# Antibody mutations against the molybdopterin synthase sulfur carrier subunit

The target is the molybdopterin synthase sulfur carrier subunit from Bacillaceae.

Target sequence: MIKVLLFAHLKDALGKEEVSIDAAGLTIAAVKEKLAADFKLEGLDAVMAAVNEEFADEDTVVTDGDIVAFIPPVSGG

Starting Fv, with heavy (HC) and light (LC) chains each numbered sequentially: VH: QVQLVQSGAEVKKPGASVKVSCKAFGYDILGEATHWVRQAPGQGLEWVGWIIALVGLTNYAQKFQGRVTMTRDTSISTAYMELSRLRSDDTAVYYCARNDMYREALDIWGQGTMVTVSS VL: DIQMTQSPSSVSASVGDRVTIACRASESISSYLNWYQQRPGKAPQLLIYAASTLQSGVPSRFSGSGSGTDFTLTINSLQPEDFATYYCQQSYSISSTFGGGTKLEIK

In silico complex, binder last:
Amino acid sequence: MIKVLLFAHLKDALGKEEVSIDAAGLTIAAVKEKLAADFKLEGLDAVMAAVNEEFADEDTVVTDGDIVAFIPPVSGG
Amino acid sequence: QVQLVQSGAEVKKPGASVKVSCKAFGYDILGEATHWVRQAPGQGLEWVGWIIALVGLTNYAQKFQGRVTMTRDTSISTAYMELSRLRSDDTAVYYCARNDMYREALDIWGQGTMVTVSS
Amino acid sequence: DIQMTQSPSSVSASVGDRVTIACRASESISSYLNWYQQRPGKAPQLLIYAASTLQSGVPSRFSGSGSGTDFTLTINSLQPEDFATYYCQQSYSISSTFGGGTKLEIK
């Protein structure tokens, strides 16, 4: 199980600021896909990701007990 | 009413550290970023860094990397900035400001904290 | 870091004048450009975000334009309270930067 924290319009779309999901062993990219599928959550393609207080890349693998944050982009790019 | 209230002015000697507090009223610091911006006397604004309180994620301007630490205490809605190994050119007013994640702009500013570094 | 170049560094003008202030980014920042007003001895206040959107409570005599690298703040029909220093800020990068400021002085 991992805890996912959401901000701004992502939080609004889910209706709550956190959700726990069974995603240990997945990459950040795969976690985004799971959230999109399981919760119909859009807008995850351009977000910043953090794992346990550190920035994370799309290829970062999450483990059981991790805290994952998806932060709307501070860049328009 | 939404506001940020900062700790009082500080006078420090070179080599010391300073820790400035920034308490939020009327909103939850967890869902936003808190930025720190400084202004030396007669000079412009200089970005120092930010913290996202819910996550504890920080990002610092390169010139402060290794000397600045940003922390928070969510139970009292307070952000902190600590600057170490102070030198005379760190003399400035230090502001905290809320970055609204919807606007990506600093929409609420603290009153500023004067930090004077002198021998 | 993205450098923000503001011009002019100061401008002298009269009540009722129209003033423009320029801000240039060292690389494209899309429309992630904010403008702040700072009165002497006071904290900055947000005027404009997203290059052209006025913050709530800001008078309509202020306007912003531009995208990419070149941005302009315009103040139409200056009022006495508009004599202050103005800063641009890019919020495109996770490491934000400010322009050097433009001091608007009474002629």
């Amino acid at each position: 199980m991992i805890k996912v924290l959401l901000f701004a319009h992502l939080k609004d779309a889910l209706g709550k600021e956190e959700v726990s999901i069974d995603a240990a062993g997945l990459t950040i990219a795969a976690v985004k896909e799971k959230l999109a599928a399981d919760f119909k959550l859009e807008g995850l393609d351009a977000v910043m990701a953090a794992v346990n207080e550190e920035f994370a890349d799309e290829d970062t693998v999450v483990t059981d007990g991790d805290i994952v944050a998806f932060i709307p982009p501070v860049s328009g790019g | 009413q939404v506001q940020l209230v900062q700790s009082g002015a500080e006078v420090k000697k070179p080599g010391a550290s300073v820790k400035v507090s920034c308490k939020a009223f009327g909103y939850d610091i967890l869902g936003e970023a808190t930025h720190w911006v400084r202004q030396a006397p007669g000079q412009g604004l200089e970005w120092v860094g930010w913290i996202i309180a819910l996550v504890g994620l920080t990002n610092y301007a390169q010139k402060f990397q290794g000397r600045v630490t940003m922390t928070r205490d969510t139970s009292i809605s307070t952000a902190y900035m600590e600057l170490s190994r102070l030198r005379s050119d760190d003399t400035a007013v230090y502001y905290c400001a809320r970055n609204d994640m919807y606007r990506e702009a600093l929409d609420i500013w603290g009153q500023g904290t004067m930090v004077t570094v002198s021998s | 870091d993205i450098q923000m170049t503001q011009s002019p560094s100061s401008v002298s003008a009269s009540v009722g004048d129209r003033v423009t202030i320029a801000c240039r980014a060292s690389e494209s920042i899309s429309s992630y450009l904010n403008w702040y007003q700072q009165r002497p001895g006071k904290a900055p206040q947000l005027l404009i975000y997203a290059a052209s959107t006025l913050q709530s409570g800001v008078p309509s005599r202020f306007s912003g334009s531009g995208s990419g690298t070149d941005f302009t703040l315009t103040i139409n029909s200056l009022q006495p309270e508009d004599f202050a220093t103005y800063y641009c800020q890019q919020s495109y990068s996770i490491s934000s930067t400010f322009g050097g400021g433009t001091k608007l002085e009474i002629k």

All structures and binding outcomes here are computed rather than measured.

## The heavy-chain loops and CDR-L3

Engineered into the starting design, our first parent, HC T58G + HC E104S is predicted to preserve binding. HC position 58 only grazes target F55, with or without a side chain. HC S104 gives up the glutamate's packing against target V74, and LC contacts with target V74 and S75 also lapse, so these look dispensable here. The parent stays.

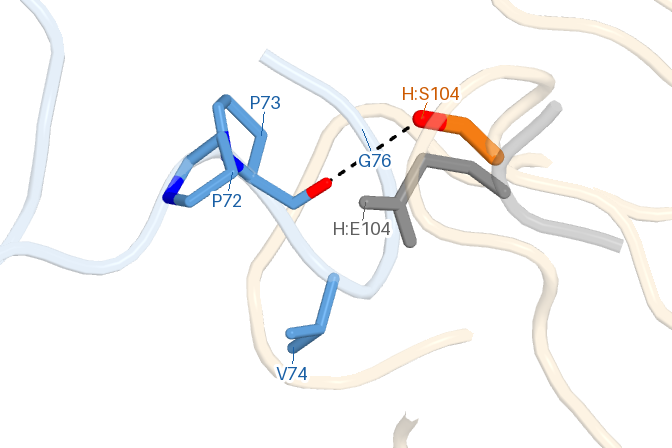
HC E104S near target P72, P73, V74 and G76, with the old side chain gray, the new one orange and the target blue. Here and below, any dashes link polar atoms that lie close in one sampled model; the description keeps to bonds found in a majority of the models.

Benchmarked against the parent, HC V55K + HC L57W ranks far lower for predicted binding and is dropped. HC V55 normally rests on target F7 and A69, and HC L57 on target A50, E54 and F55. The mutant cannot be placed reliably, so poor accommodation of the charge or the bulky indole is only a guess.

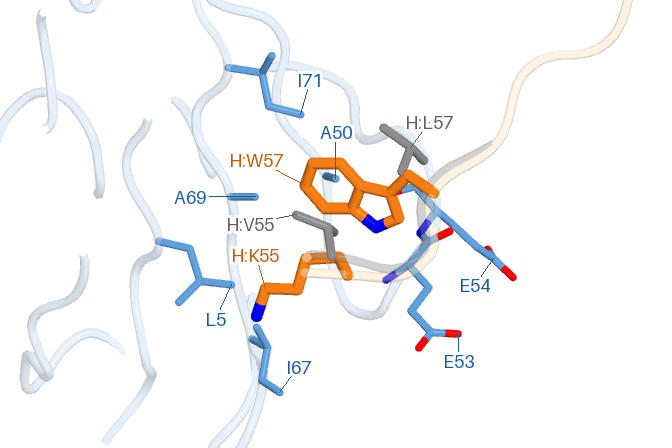
HC V55K + HC L57W overlaid on the parent's pose, near target L5, A50, E53, E54 and A69.

LC I94R is predicted to improve binding, and this mutant becomes the parent. The isoleucine touches target M48, F55 and V74; the arginine keeps M48 and F55. Its long side chain can lie along such groups while leaving its charge exposed, but no new salt bridge appears, and the contacts do not explain the gain.

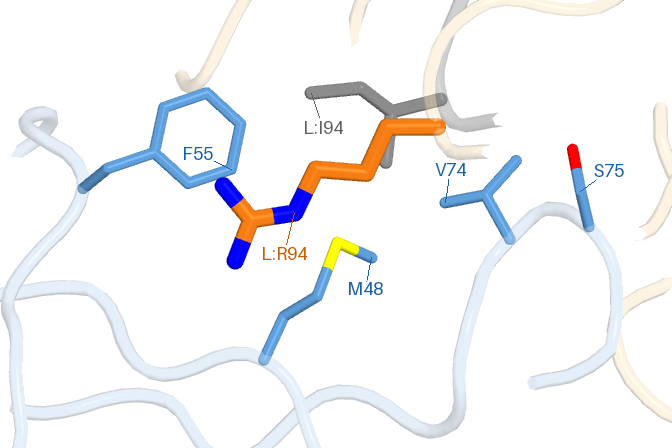
LC I94R beside target M48, F55, V74 and S75.

## Around target F7 and M48

Judged against the parent, HC V55I + LC S30G confers essentially no change in predicted binding and is not kept. HC I55 stays on target A69 and trades target F7 for L5, apparently an even hydrophobic exchange. LC position 30 makes no lasting contact either way.

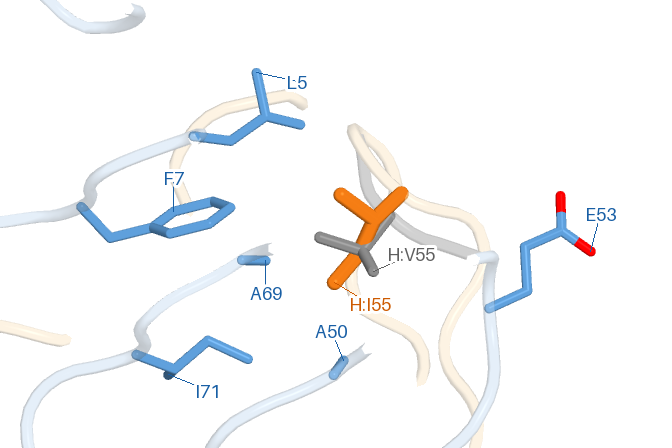
HC V55I among target L5, F7, A50 and A69.

For HC G31Y + HC A33F, the modelled result is a gain over the parent, and both mutations are carried forward. These CDR-H1 positions previously offered only a glancing touch on target F7. Now HC Y31 lies against target F7 and E17, while HC F33 reaches target M48 and I71. The rings plausibly fill unused space over the strands, though their contributions cannot be separated.

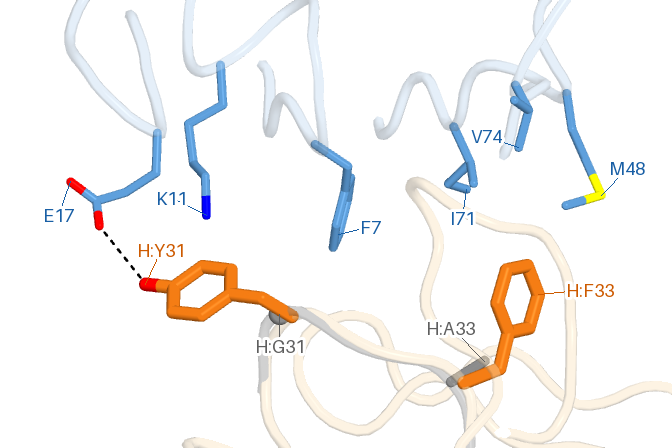
HC G31Y + HC A33F with target F7, E17, M48 and I71.

Against the target, HC L54V + LC R94I is expected to perform worse than the parent, which stays. HC V54 still meets target L5 and F7, but LC I94 holds only target F55, letting go of M48. HC F33 and HC W50 also lose target M48, and HC M101 loses target I71. Since arginine helped on its own, its reversal is the likelier cause.

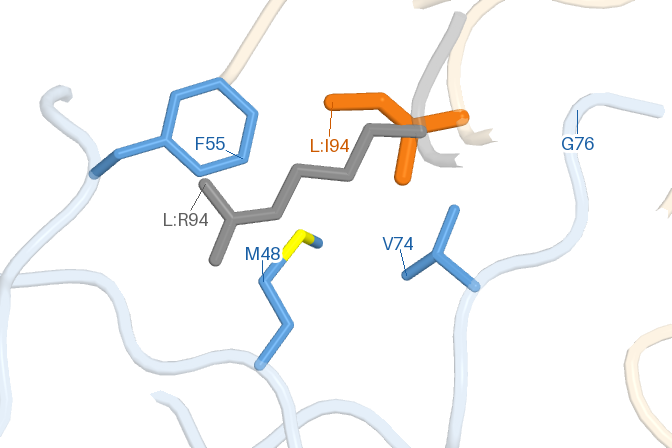
LC R94I near target M48, F55, V74 and G76.

Introduced into the parent, HC I52W + HC E104F greatly loosens predicted binding and is discarded. HC I52 had nestled against target F7 and I71, and HC E104 against target V74. Large rings may crowd these sites, but there is no trustworthy pose to confirm it.

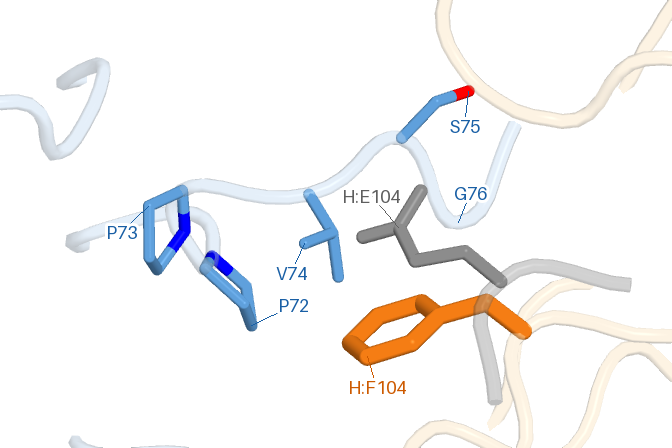
HC E104F with the target stretch from P72 to G76.

Compared with the parent, HC L54F + LC Y32Q ranks lower for computed binding and is set aside. HC F54 retains target L5 and F7 and adds E17. LC Q32, however, loses the tyrosine's packing on target S75 and G76 and its hydrogen bond to the G76 backbone. New contacts from HC H35, LC Q89 and LC S93 to the target's terminal glycines apparently do not compensate.

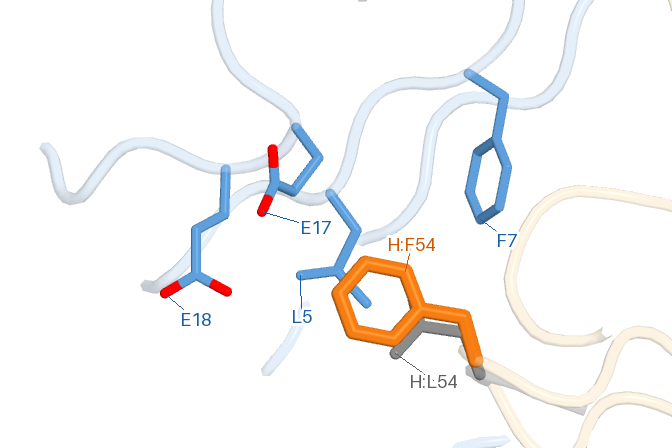
HC L54F beside target L5, F7, E17 and E18.

## CDR-H2 and its neighboring loops

HC V55I alone is expected to make no real difference to binding, so valine stays. The isoleucine keeps target A69 but leaves F7, and the salt bridge from framework HC R72 to target E53 disappears. An extra carbon seems tolerated without offering anything.

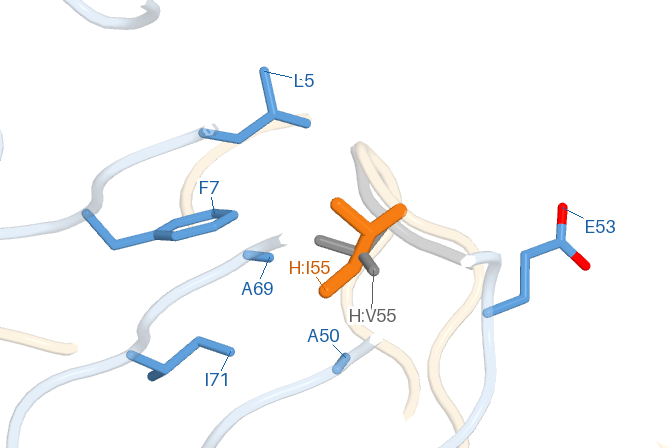
HC V55I with target L5, F7, E53 and A69.

Set against the parent, HC V55T + HC Y102F confers greatly diminished predicted binding and is rejected. The more polar HC T55 keeps target F7 but loses A69, and the HC R72 salt bridge goes. HC F102 sits against target A8 and H9 but lacks the tyrosine's hydrogen bonds to target D12 and the A8 backbone. That hydroxyl looks like an anchor, although the threonine may share the blame.

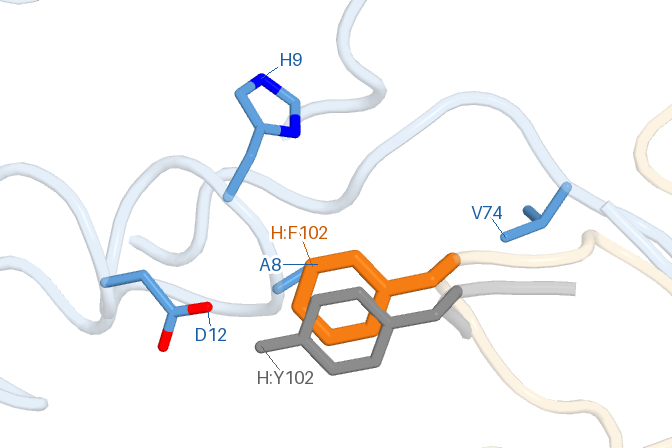
HC Y102F near target A8, H9, D12 and V74.

With HC L54K + HC R103I, the predicted result is a gain in binding, giving a new parent. HC K54 preserves the leucine's packing on target L5 and F7 and adds a salt bridge to target E18, a natural fit for a hydrocarbon stem ending in a charge. HC I103 just brushes target V74, where the arginine had no stable contact. HC Y102 also picks up target H9, and LC Y32 target V74. The salt bridge is an attractive explanation, but neither mutation is tested alone.

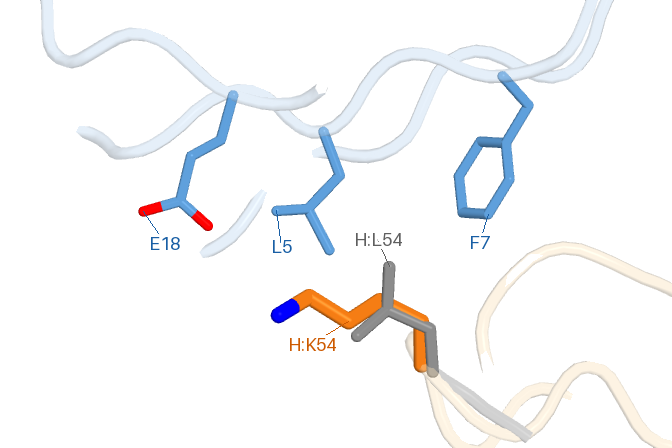
HC L54K with target L5, F7 and E18.

The HC Y31I + HC L57I form is modelled to perform far worse than this parent and is dropped. HC I31 keeps target F7 but loses the tyrosine's packing and hydrogen bond with target E17. HC I57 keeps target E54 and F55 but loses A50. The pose shifts, with HC K54 switching from target E18 to E17, suggesting that hydrophobicity alone cannot replace the original shapes and polar contact.

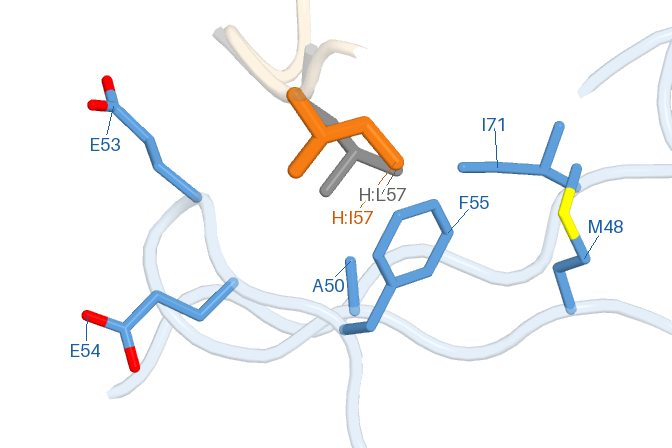
HC L57I among target A50, E53, E54 and F55.

Built into the parent, HC V55F + LC S30G loosens predicted binding and is not retained. The new HC phenylalanine leaves target F7 and spreads over target L5, A50 through E53, I67 and A69; the pose moves and the HC R72 salt bridge breaks. LC G30 remains out of contact and was tolerated earlier, so the ring is probably too large, however much it touches.

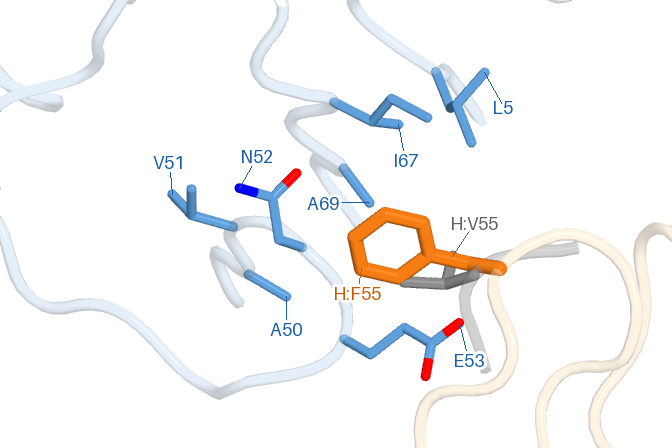
HC V55F with target L5, A50 through E53, I67 and A69.

Benchmarked against the parent, HC L57I + HC N59R ranks far lower for modelled binding and is discarded. HC I57 keeps the leucine's partners and adds target E53, whereas HC R59 abandons the asparagine's contact with target F55. HC Y102 also loses target H9. Both mutants carrying HC I57 fare badly, so its branching may be unsuitable, but each includes another mutation.

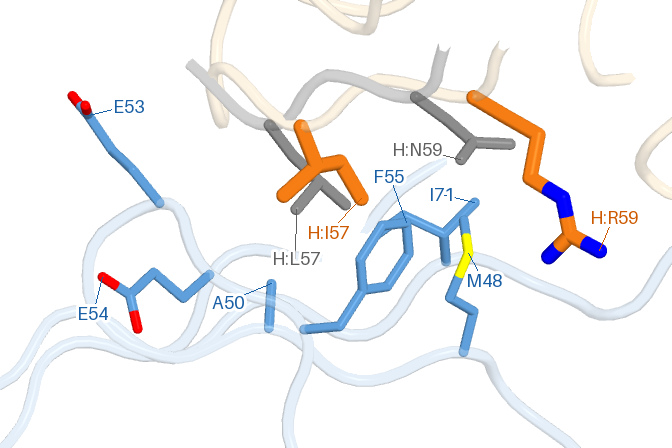
HC L57I + HC N59R near target A50, E53, E54 and F55.

## The aromatic residues of the interface

HC F33W + HC Y102I is predicted to impair binding severely, and the parent stands. HC W33 keeps target M48 and I71 and adds V74, but HC I102 loses all the tyrosine's interactions with target A8, H9 and D12. The pose shifts, and HC Y31 comes off target F7. This again points to HC Y102 as an anchor without clearing the tryptophan.

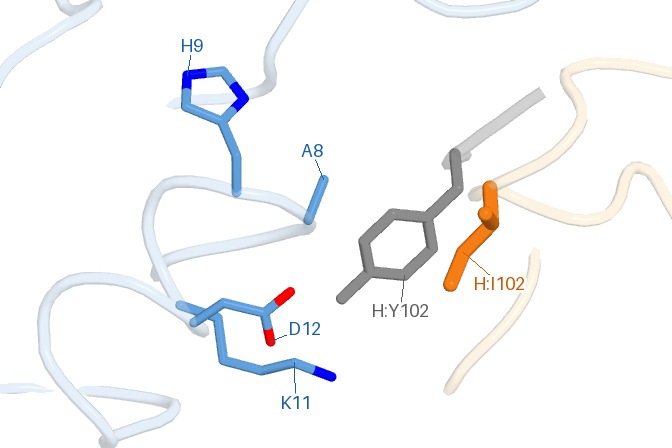
HC Y102I beside target A8, H9, K11 and D12.

Judged against the parent, HC W50V + LC R94Q confers much weaker predicted binding and is rejected. Both original side chains press against target M48 and F55. Shortening them together may uncover that patch, though the mutant has no dependable pose to inspect.

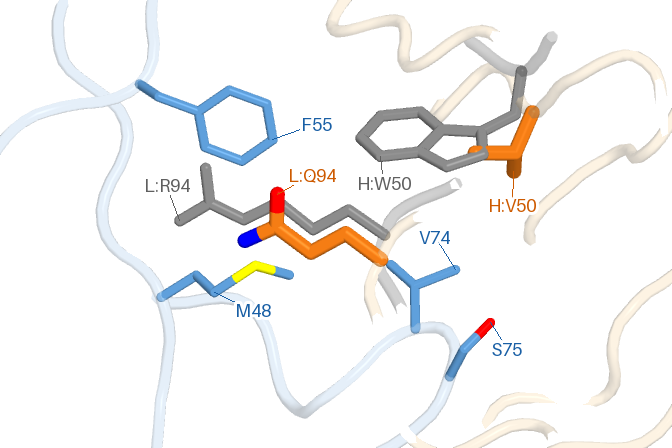
HC W50V + LC R94Q with target M48, F55, V74 and S75.

For HC W50Y + HC N59S, the computed result is a loss relative to the parent, so neither is kept. HC S59 still meets target F55, but HC Y50 only skims the M48 and F55 surface that tryptophan covered. LC R94 also loses target M48, HC R72 its salt bridge, and HC Y102 target H9. The smaller ring seems insufficient here.

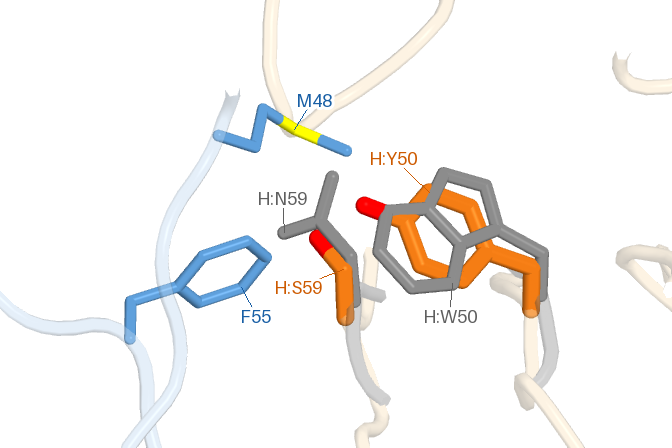
HC W50Y + HC N59S beside target M48 and F55.

Against the target, HC L57F + LC Y32L is predicted to perform far worse than the parent and is dropped. HC F57 adds target M48, E53 and I71, but neighboring HC V55 loses target F7 and A69, and HC R72 loses target E53. LC L32 touches target S75 in place of the tyrosine's packing and backbone hydrogen bond at target V74. Crowding in CDR-H2 and the missing hydroxyl could both contribute.

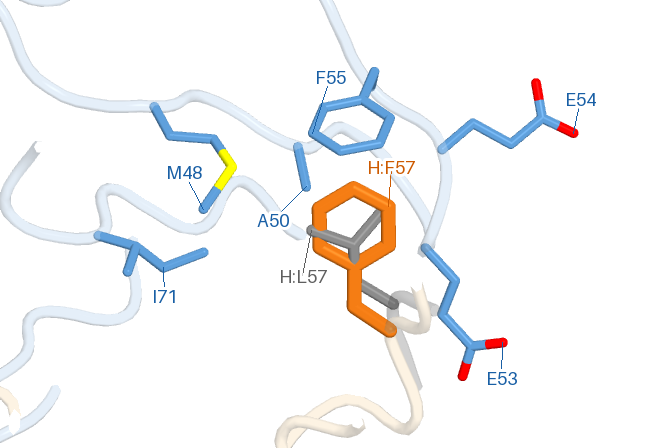
HC L57F among target M48, A50, E53, E54, F55 and I71.

## The interface as a whole

The best design carries HC G31Y + HC A33F + HC L54K + HC R103I + LC I94R. It is predicted to bind far better than the start, with a confidently modelled interface.

Its sequence: VH: QVQLVQSGAEVKKPGASVKVSCKAFGYDILYEFTHWVRQAPGQGLEWVGWIIAKVGLTNYAQKFQGRVTMTRDTSISTAYMELSRLRSDDTAVYYCARNDMYIEALDIWGQGTMVTVSS VL: DIQMTQSPSSVSASVGDRVTIACRASESISSYLNWYQQRPGKAPQLLIYAASTLQSGVPSRFSGSGSGTDFTLTINSLQPEDFATYYCQQSYSRSSTFGGGTKLEIK

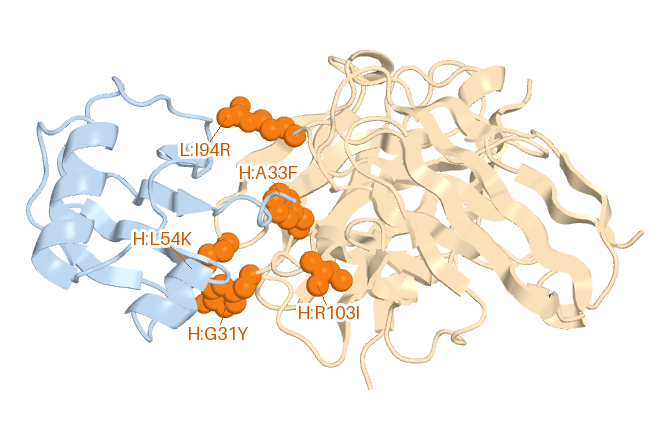
The whole final complex, with the target pale blue, the binder pale orange and side chains that differ from the start as orange spheres.

The predictions favor close hydrophobic coverage of target F7, M48, F55 and I71. That means aromatic rings at HC 31 and 33, tryptophan at HC 50, and moderately sized aliphatic residues nearby: isoleucine at HC 52, valine or isoleucine at HC 55, and leucine at HC 57. At LC 94, arginine is preferred to isoleucine.

Around that core, they favor side chains that both pack and make a polar contact: HC Y102 at target A8 and D12, HC Y31 at target E17, HC K54 at target E18, and LC Y32 along the backbone of the target's tail.

They disfavor replacing those tyrosines, shrinking HC W50, or putting large rings at HC 52, 55 or 57, even when the ring touches more of the target. Because most mutations come in pairs, these preferences are firmer for the combinations than for any single residue.